Client: The target is the plasmid stabilization protein from unclassified Roseateles, possibly just one domain of it.

Target sequence: MIVRLLREAKADLQSIGDYIARNNPARAESFLAELEAKVESLATMAESFPFARLPNNPDARRRVHGRYGIYYIVDLKAARVDVFRIIHTSRDITRIFNA

Starting nanobody sequence: EVQLVESGGGLVQPGGSLRLSCTASGMINKIIVMGWYRQAPGNQRELAATIRIFDITKYADSVKGRFTISRDKNTVYLQMNSLKPEDTAVYYCHLGPGGNEPKLGKYWGQGTQVTVSS

The predicted pose of the binder on its target:
Amino acid sequence: MIVRLLREAKADLQSIGDYIARNNPARAESFLAELEAKVESLATMAESFPFARLPNNPDARRRVHGRYGIYYIVDLKAARVDVFRIIHTSRDITRIFNA
Amino acid sequence: EVQLVESGGGLVQPGGSLRLSCTASGMINKIIVMGWYRQAPGNQRELAATIRIFDITKYADSVKGRFTISRDKNTVYLQMNSLKPEDTAVYYCHLGPGGNEPKLGKYWGQGTQVTVSS
């Protein structure tokens, strides 16, 4: 399967990296690499993680890494995985996704 | 065993353009981050631009809109337009670790001089 990071998920990664880098630039770099490896491996593991149970995205799945959730949808017809958000687990996901 | 081969530096007038390239060779299984840092005399090495495996780019504020980073497999390019004297520095190619490659250390090129001068 082809894995795609949608525009907001790319922005999420940039924000995560910038946040960590304020106090620990080396850890920001390594943590982003860890997240990206988890995203890339969805190409062979897309259905291995649970549904996220989002009201407006019933087919969305969530893979956890550290304190972050990787939110994605599997499009079997297109043989594609779309990662649409990467969000800290402390955030109110219902408010984020109910717009 | 990892080697970075840089090219494209030189002397250019203000407003001119240069294109840097850097090819990573050796036993590299997965490259997550490639990029360019620069160091002017008397300054610390600073980020100019990076590109990650999903084409996520980051630019120093001083180069946004003028520099464009791109990547083709193990080769990274830096297109530098509208060059200013402040861009004068040694530019270092950089290769960063992947998440599942904890033994892949950071690698630096030997540096290529970029001089912007009348």
């Amino acid at each position: 399967m082809i894995v795609r990071l949608l525009r907001e998920a790319k922005a999420d990664l940039q924000s995560i990296g910038d946040y960590i880098a304020r106090n620990n630039p080396a850890r920001a770099e390594s943590f982003l690499a860890e997240l990206e490896a988890k995203v890339e491996s969805l190409a062979t593991m897309a259905e291995s993680f649970p549904f996220a149970r989002l009201p407006n995205n019933p087919d969305a799945r969530r893979r956890v890494h550290g304190r972050y959730g990787i939110y994605y949808i599997v499009d079997l017809k297109a043989a594609r995985v779309d990662v649409f958000r990467i969000i800290h687990t402390s955030r109110d996901i219902t408010r984020i996704f109910n717009a | 065993e990892v080697q970075l081969v840089e090219s494209g530096g030189g002397l250019v007038q203000p407003g001119g353009s240069l294109r840097l390239s850097c090819t990573a060779s050796g036993m590299i299984n997965k490259i997550i981050v490639m990029g360019w840092y620069r160091q002017a005399p008397g300054n610390q090495r600073e980020l100019a631009a990076t590109i990650r495996i999903f084409d996520i780019t980051k630019y120093a504020d001083s180069v946004k809109g003028r520099f464009t980073i791109s990547r083709d497999k193990n080769t990274v390019y830096l297109q530098m337009n509208s060059l200013k004297p402040e861009d004068t520095a040694v530019y270092y190619c950089h290769l960063g670790p992947g998440g599942n490659e904890p033994k892949l250390g950071k690698y630096w090129g030997q540096g290529t001089q970029v001089t912007v001068s009348s």

Consultant: None of these binders has been made or tested; all structures and binding effects are predictions.

Client: Numbering each chain sequentially, how does p.Ile56Val+p.Lys58Ile affect this binder compared with the starting design?

Consultant: It is predicted to outperform it, and becomes the parent sequence. In the binder's CDR2, Lys58 has no stable contact, whereas Ile58 lies against target Ala28, Glu29 and Leu32. Val56 keeps target Leu13 and Gln14 but gives up Lys10. The pose shifts: binder Tyr37 gains a hydrogen bond to target Glu29 and binder Arg52 reaches target Ala33, while binder Lys30 loses its salt bridge to target Glu40. The added nonpolar packing plausibly helps, though neither substitution can be credited alone.

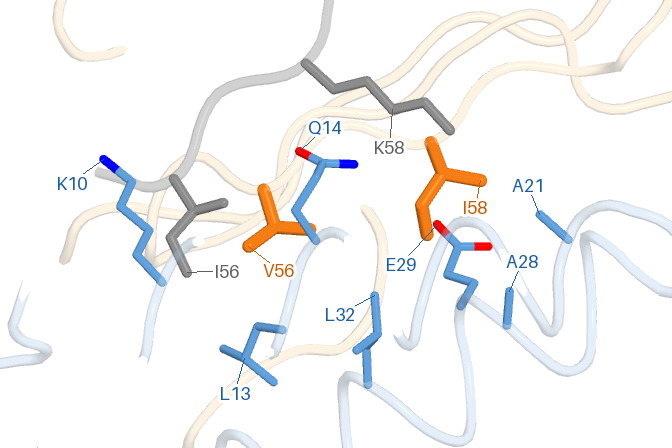
The p.Ile56Val+p.Lys58Ile sites, with old side chains gray, new ones orange, and target residues, including Leu13, Gln14, Glu29 and Leu32, blue. Only one of the repeated predictions is pictured each time, with dashes for its possible hydrogen bonds; the discussion ignores those that don't recur across predictions.

Client: How does binding shift, if at all, with p.Thr50Lys?

Consultant: It shifts downward in the prediction. Thr50, in CDR2, only grazes target Glu29, and lysine forms a salt bridge with it. However, binder Tyr37 and Ile58 both lose Glu29, so the new charge pair may cost more than it brings.

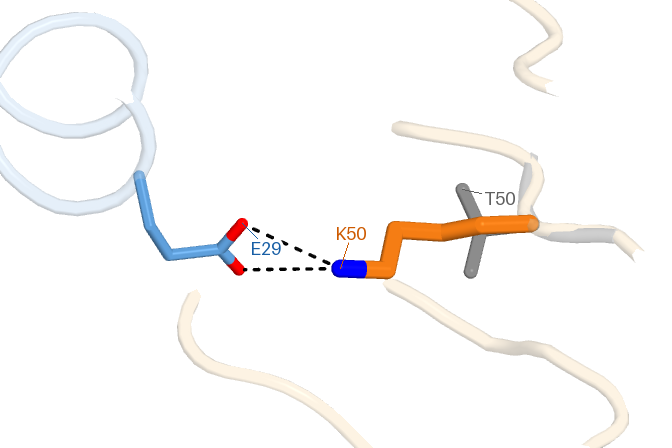
p.Thr50Lys beside target Glu29, with the old binder overlaid on the new pose.

Client: Is binding better after p.Ile53Asn+p.Thr57Val, or not?

Consultant: No, it is predicted to be far worse. Binder Ile53 rests against target Glu36 and Glu40, while asparagine merely brushes Glu36. Val57 keeps the backbone hydrogen bond to target Gln14 but, lacking a hydroxyl, loses threonine's additional one. Either CDR2 change could be responsible.

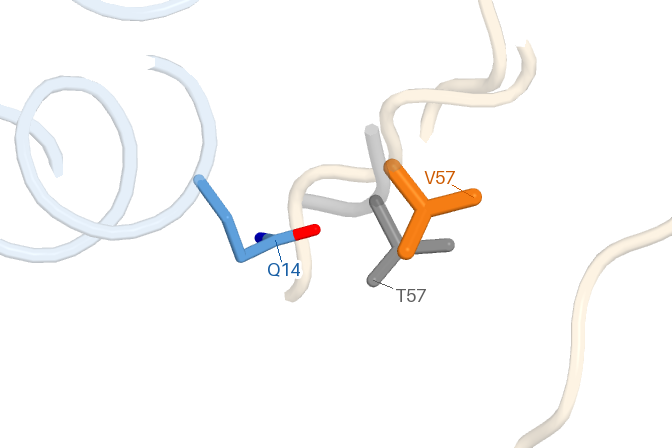
p.Thr57Val beside target Gln14.

Client: Does p.Ile53Gly+p.Pro102Arg improve or worsen binding?

Consultant: The prediction is that it worsens it. Glycine has no side chain to cover target Glu36 and Glu40, and neighboring binder Phe54 also loses Glu40. Position 102, in CDR3, has no lasting contact before or after, which points toward the glycine without isolating it.

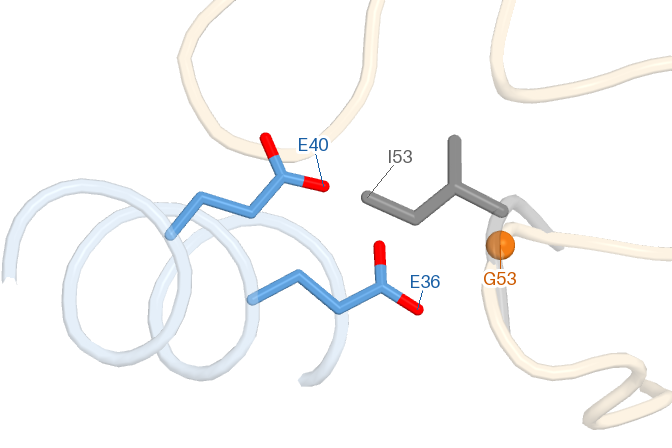
p.Ile53Gly near target Glu36 and Glu40.

Client: Is binding preserved in the p.Val56His mutant?

Consultant: No, predicted binding is greatly reduced. Histidine keeps valine's contacts with target Leu13 and Gln14, adds Leu32 and Glu36, and hydrogen bonds to Glu36. Those gains don't explain the drop; perhaps a polar ring is costly to bury between the two leucines.

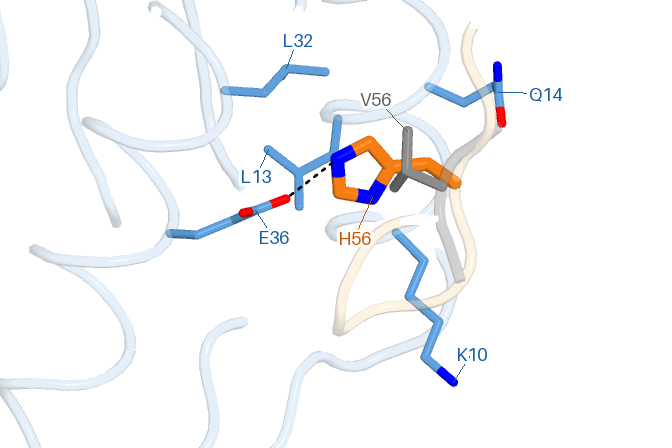
p.Val56His among target Leu13, Gln14, Leu32 and Glu36.

Client: True or false: p.Ile58Val strengthens binding.

Consultant: False; the modelled binding gets weaker. Valine touches target Gly17 in place of Ala28, Glu29 and Leu32, and binder Arg52 loses target Ala33. Being one carbon shorter, it seems unable to span the patch that isoleucine covers.

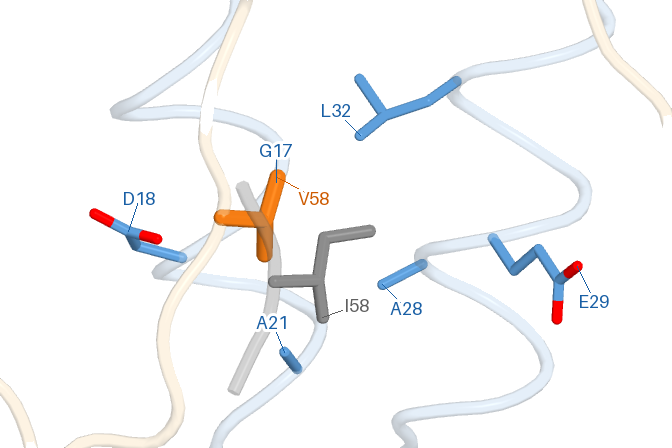
p.Ile58Val with target Gly17, Ala28, Glu29 and Leu32.

Client: Evaluate p.Thr50Ile+p.Thr57Ile against the parent sequence.

Consultant: It probably underperforms the parent sequence. Ile50 still only skims target Glu29, and Ile57 keeps just the backbone hydrogen bond to target Gln14. The pose moves, and binder His94 replaces Tyr37 in bonding to Glu29. Two hydroxyls are removed beside polar partners, and their effects can't be separated.

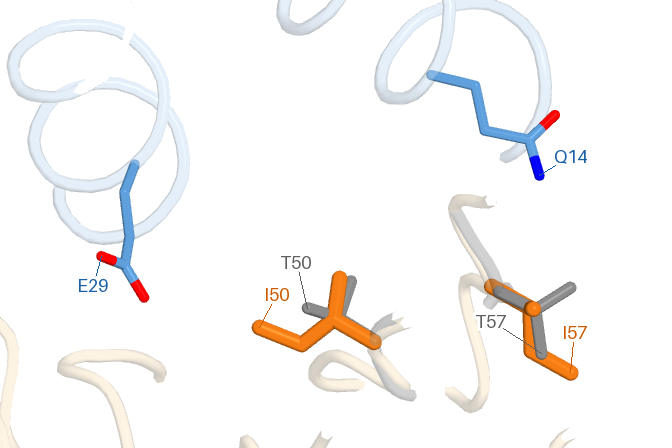
p.Thr50Ile+p.Thr57Ile near target Glu29 and Gln14, with the old binder overlaid on the new pose.

Client: Which way does binding shift, if at all, with p.Ile53Tyr?

Consultant: Sharply downward, by prediction. Tyrosine keeps target Glu40 but not Glu36. Binder Phe54 loses Glu40, and the bond from binder Tyr37 to target Glu29 disappears. The long ring may be too bulky to let its neighbors settle against the helix.

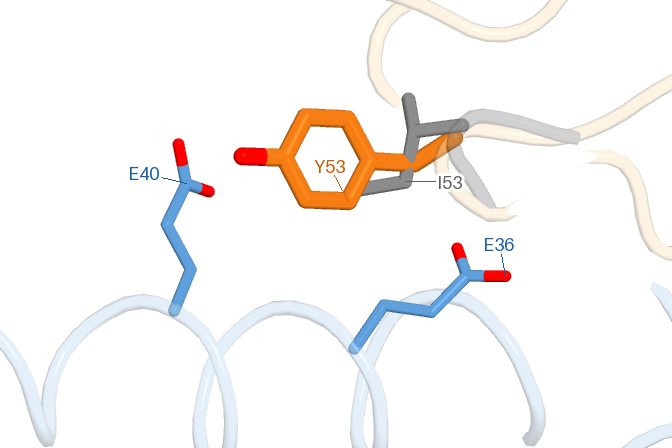
p.Ile53Tyr beside target Glu36 and Glu40.

Client: Is binding any better after p.Phe54Leu?

Consultant: No, it is expected to be far worse. Phe54, in CDR2, bridges Leu5 on a target strand and Glu36, Val39 and Glu40 on a helix. With leucine, no reliable binding arrangement emerges, which suggests this site needs the broad aromatic ring and that hydrophobicity alone is insufficient.

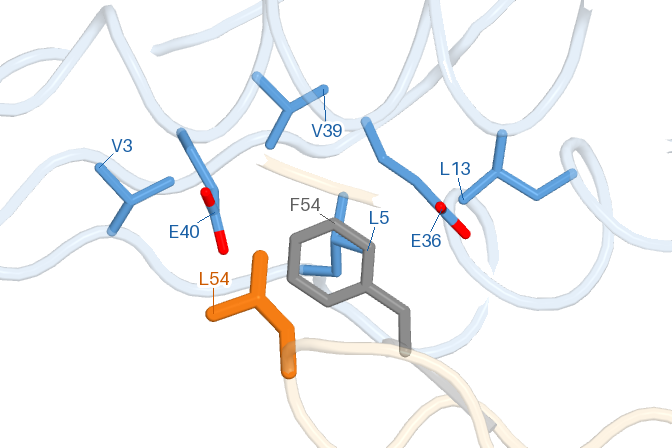
p.Phe54Leu with target Leu5, Glu36, Val39 and Glu40.

Client: Can you tell me whether p.Ile53Leu+p.Gly99Tyr improves or worsens binding?

Consultant: It worsens the predicted binding. Leu53 retains target Glu36 and Glu40. In CDR3, Tyr99 settles against target Ala37, which glycine only grazes. Yet binder Phe54 loses Glu40 and binder Ile58 loses target Glu29, so either new shape may disturb the existing fit.

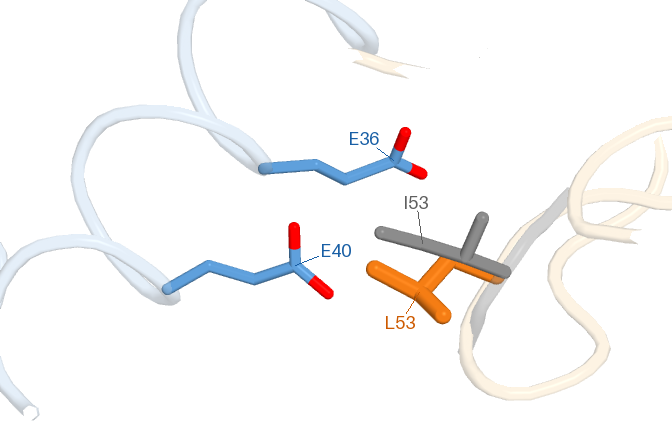
p.Ile53Leu beside target Glu36 and Glu40.

Client: Does the p.Thr50Leu mutant preserve binding?

Consultant: No, the computed binding is reduced. Leucine makes fuller contact with target Glu29 than threonine does, but the pose shifts, separating binder Ile58 from Glu29 and binder Phe54 from target Glu36. Extra nonpolar bulk here appears to displace more useful contacts.

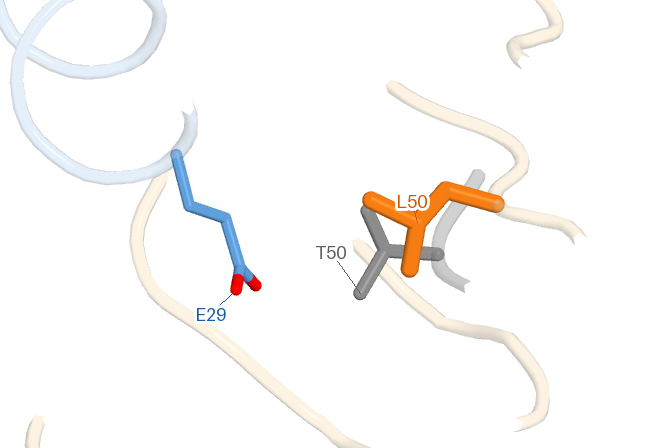
p.Thr50Leu beside target Glu29.

Client: True or false: p.Val56Leu+p.Ile58Tyr strengthens binding.

Consultant: False; it is predicted to weaken. Leu56 keeps target Leu13 and trades Gln14 for Lys10. Tyr58 keeps target Leu32 and reaches Gln14, but leaves Ala28 and Glu29. The binder repositions and loses its Tyr37 hydrogen bond, so one or both larger side chains may fit poorly.

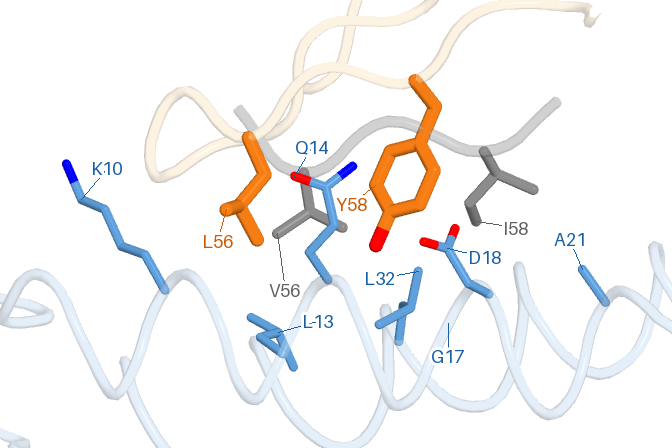
p.Val56Leu+p.Ile58Tyr with target Lys10, Leu13, Gln14 and Leu32.

Client: How does p.Thr50Asp compare with the parent sequence?

Consultant: It is expected to underperform it. Aspartate puts a negative charge close to target Glu29, and repulsion is a likely cost. Binder Ile58 loses Glu29 and binder Ile53 loses target Glu40. Neither charge has suited position 50.

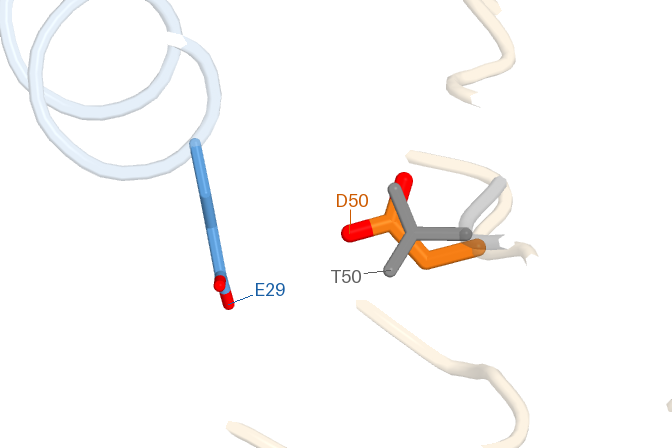
p.Thr50Asp beside target Glu29.

Client: Would p.Thr57Leu+p.Gly99Tyr shift binding at all?

Consultant: Yes, downward in the prediction. Tyr99 lies against target Ala37 and Glu40, but Leu57 keeps only the backbone hydrogen bond to target Gln14, and binder Ile58 loses target Glu29. Each mutant that replaces Thr57 has fared worse, though always with a second substitution, so the hydroxyl's value remains an inference.

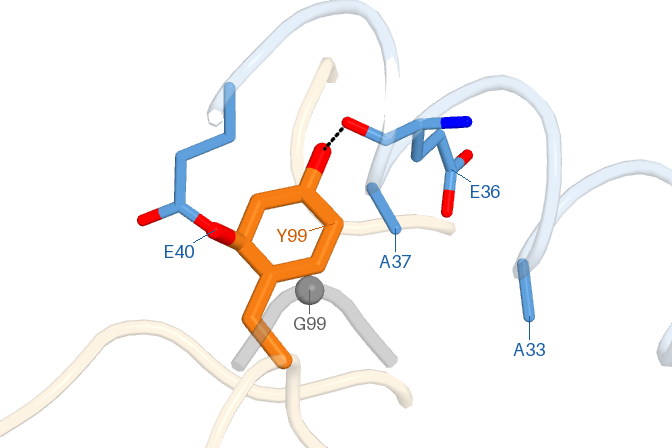
p.Gly99Tyr near target Ala33, Glu36, Ala37 and Glu40.

Client: Is binding better after p.Thr50Arg+p.Phe54Asp, or not?

Consultant: No, the prediction is far worse, with no dependable placement of the binder. Aspartate removes the ring from target Leu5 and Val39 and would bring a negative charge near Glu36 and Glu40. That fits the leucine result at position 54, although Arg50 may contribute too.

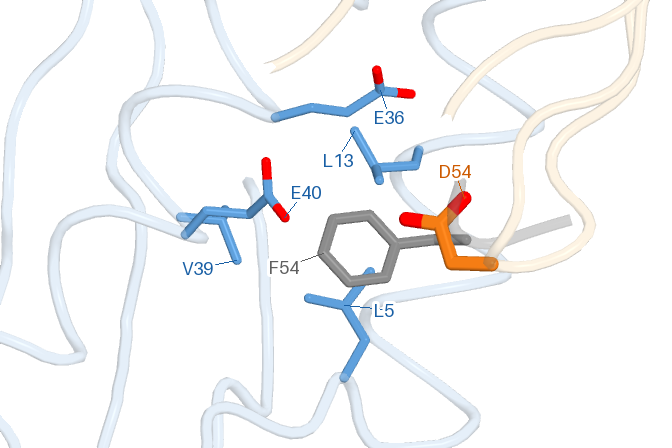
p.Phe54Asp near target Leu5, Glu36, Val39 and Glu40, with the mutant overlaid on the parent sequence's pose.

Client: Does p.Thr50Asn improve or worsen binding?

Consultant: Neither; it looks about neutral in the prediction, and the parent sequence stays. Like threonine, asparagine only brushes target Glu29. Binder Arg52 loses target Ala33 but gains a hydrogen bond to the Glu29 backbone. Position 50 seems to tolerate a small, uncharged polar residue.

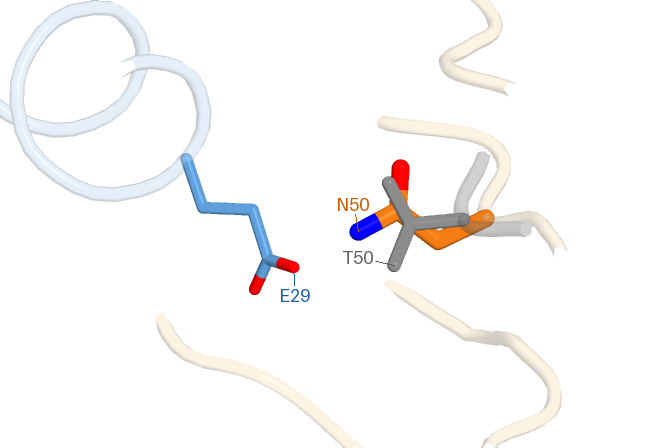
p.Thr50Asn beside target Glu29.

Client: Is binding preserved with p.Ile53His?

Consultant: Yes, predicted binding is essentially preserved, though the substitution isn't kept. Histidine covers both target Glu36 and Glu40 and adds a hydrogen bond to Glu40. That may offset binder Arg52 losing its packing against Glu36 and binder Phe54 losing Glu40.

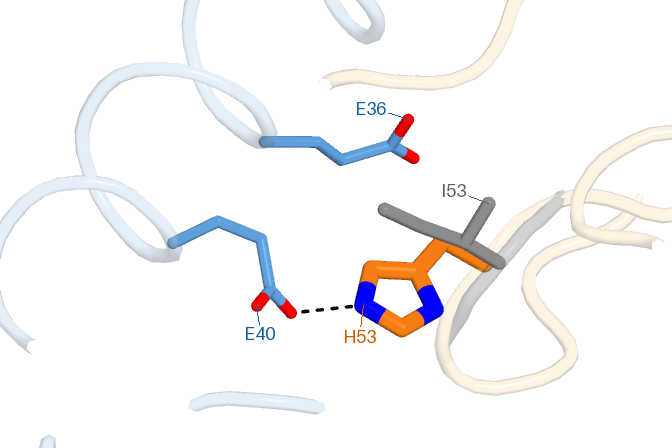
p.Ile53His beside target Glu36 and Glu40.

Client: True or false: p.Ile31Thr strengthens binding.

Consultant: True, predicted binding improves, and this mutant becomes the parent sequence. In CDR1, Ile31 has no persistent contact, while threonine lightly touches target Glu40. Binder Tyr37 loses its bond to target Glu29, so the contacts hardly explain the gain. A polar residue may simply suit this acidic edge better.

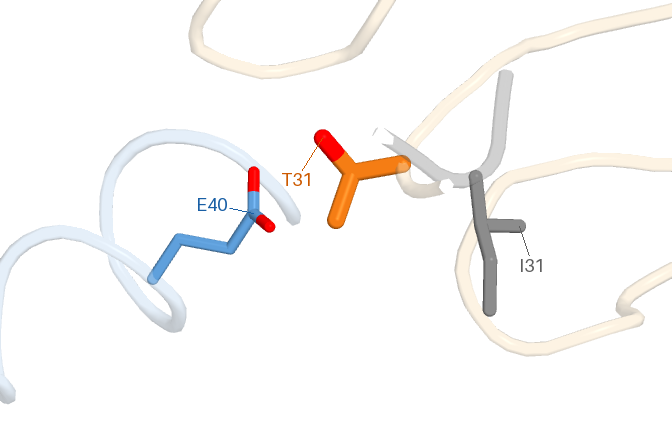
p.Ile31Thr near target Glu40.

Client: Evaluate p.Arg52Thr against that new parent sequence.

Consultant: It probably outperforms it, and is kept. Arg52, in CDR2, forms salt bridges with target Glu29 and Glu36 and lies along Leu32 and Ala33. Threonine gives up both bridges and Ala33, but keeps Leu32 and hydrogen bonds to Glu36. The backbone of binder Ile53 and Phe54 now also bonds to Glu36, and binder Tyr37 regains target Glu29. The smaller side chain seems to let the loop close around Glu36.

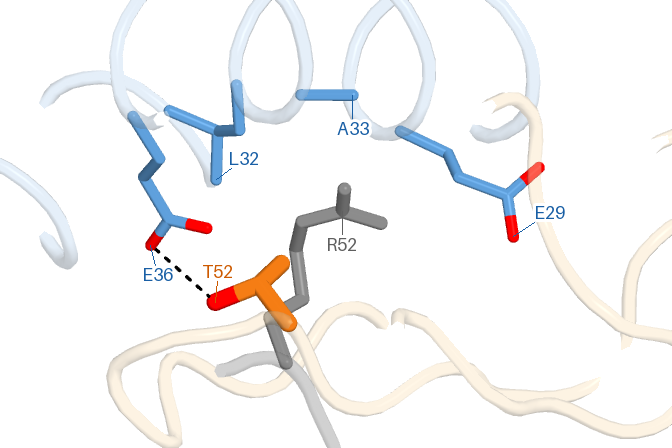
p.Arg52Thr among target Glu29, Leu32, Ala33 and Glu36.

Client: Which design is best overall?

Consultant: The one carrying p.Ile31Thr+p.Arg52Thr+p.Ile56Val+p.Lys58Ile. It is predicted to bind far better than the starting design, with a confidently modelled interface.

Final sequence: EVQLVESGGGLVQPGGSLRLSCTASGMINKTIVMGWYRQAPGNQRELAATITIFDVTIYADSVKGRFTISRDKNTVYLQMNSLKPEDTAVYYCHLGPGGNEPKLGKYWGQGTQVTVSS

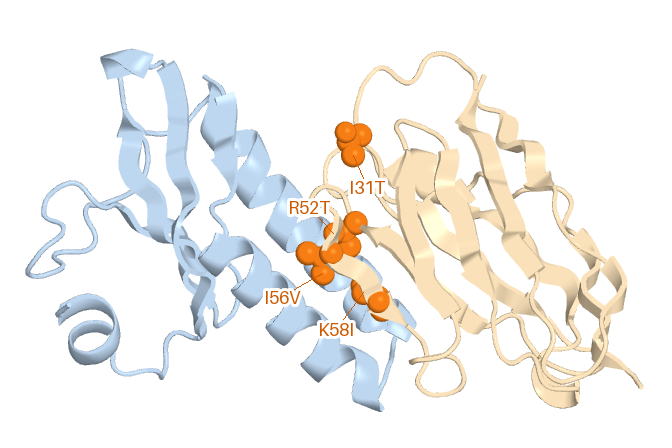
The whole final complex, with the target pale blue, the binder pale orange, and side chains that differ from the start as orange spheres.

Client: What does this target want from a binder?

Consultant: The predictions favor an interface carried mainly by CDR2. They favor phenylalanine at binder position 54, against target Leu5 and Val39, and compact branched residues nearby: Val56 against target Leu13 and Leu32, and Ile58 against Ala28, Glu29 and Leu32. Position 53 takes isoleucine or histidine beside target Glu40.

The target's glutamates seem best met by neutral hydrogen bonds: binder Thr52 and the following backbone for Glu36, and binder Thr50 and Tyr37 for Glu29. Threonine is also favored at 31 and, less certainly, at 57, whose backbone holds target Gln14. Binder Val33, Leu47 and Pro97 add packing around target Pro25, Glu29 and Ser30.

The predictions argue against charge or nonpolar bulk at 50, tyrosine at 53, losing the ring at 54, histidine at 56 and shortening 58. They also discourage adding salt bridges or contacts at the expense of the loop's overall fit.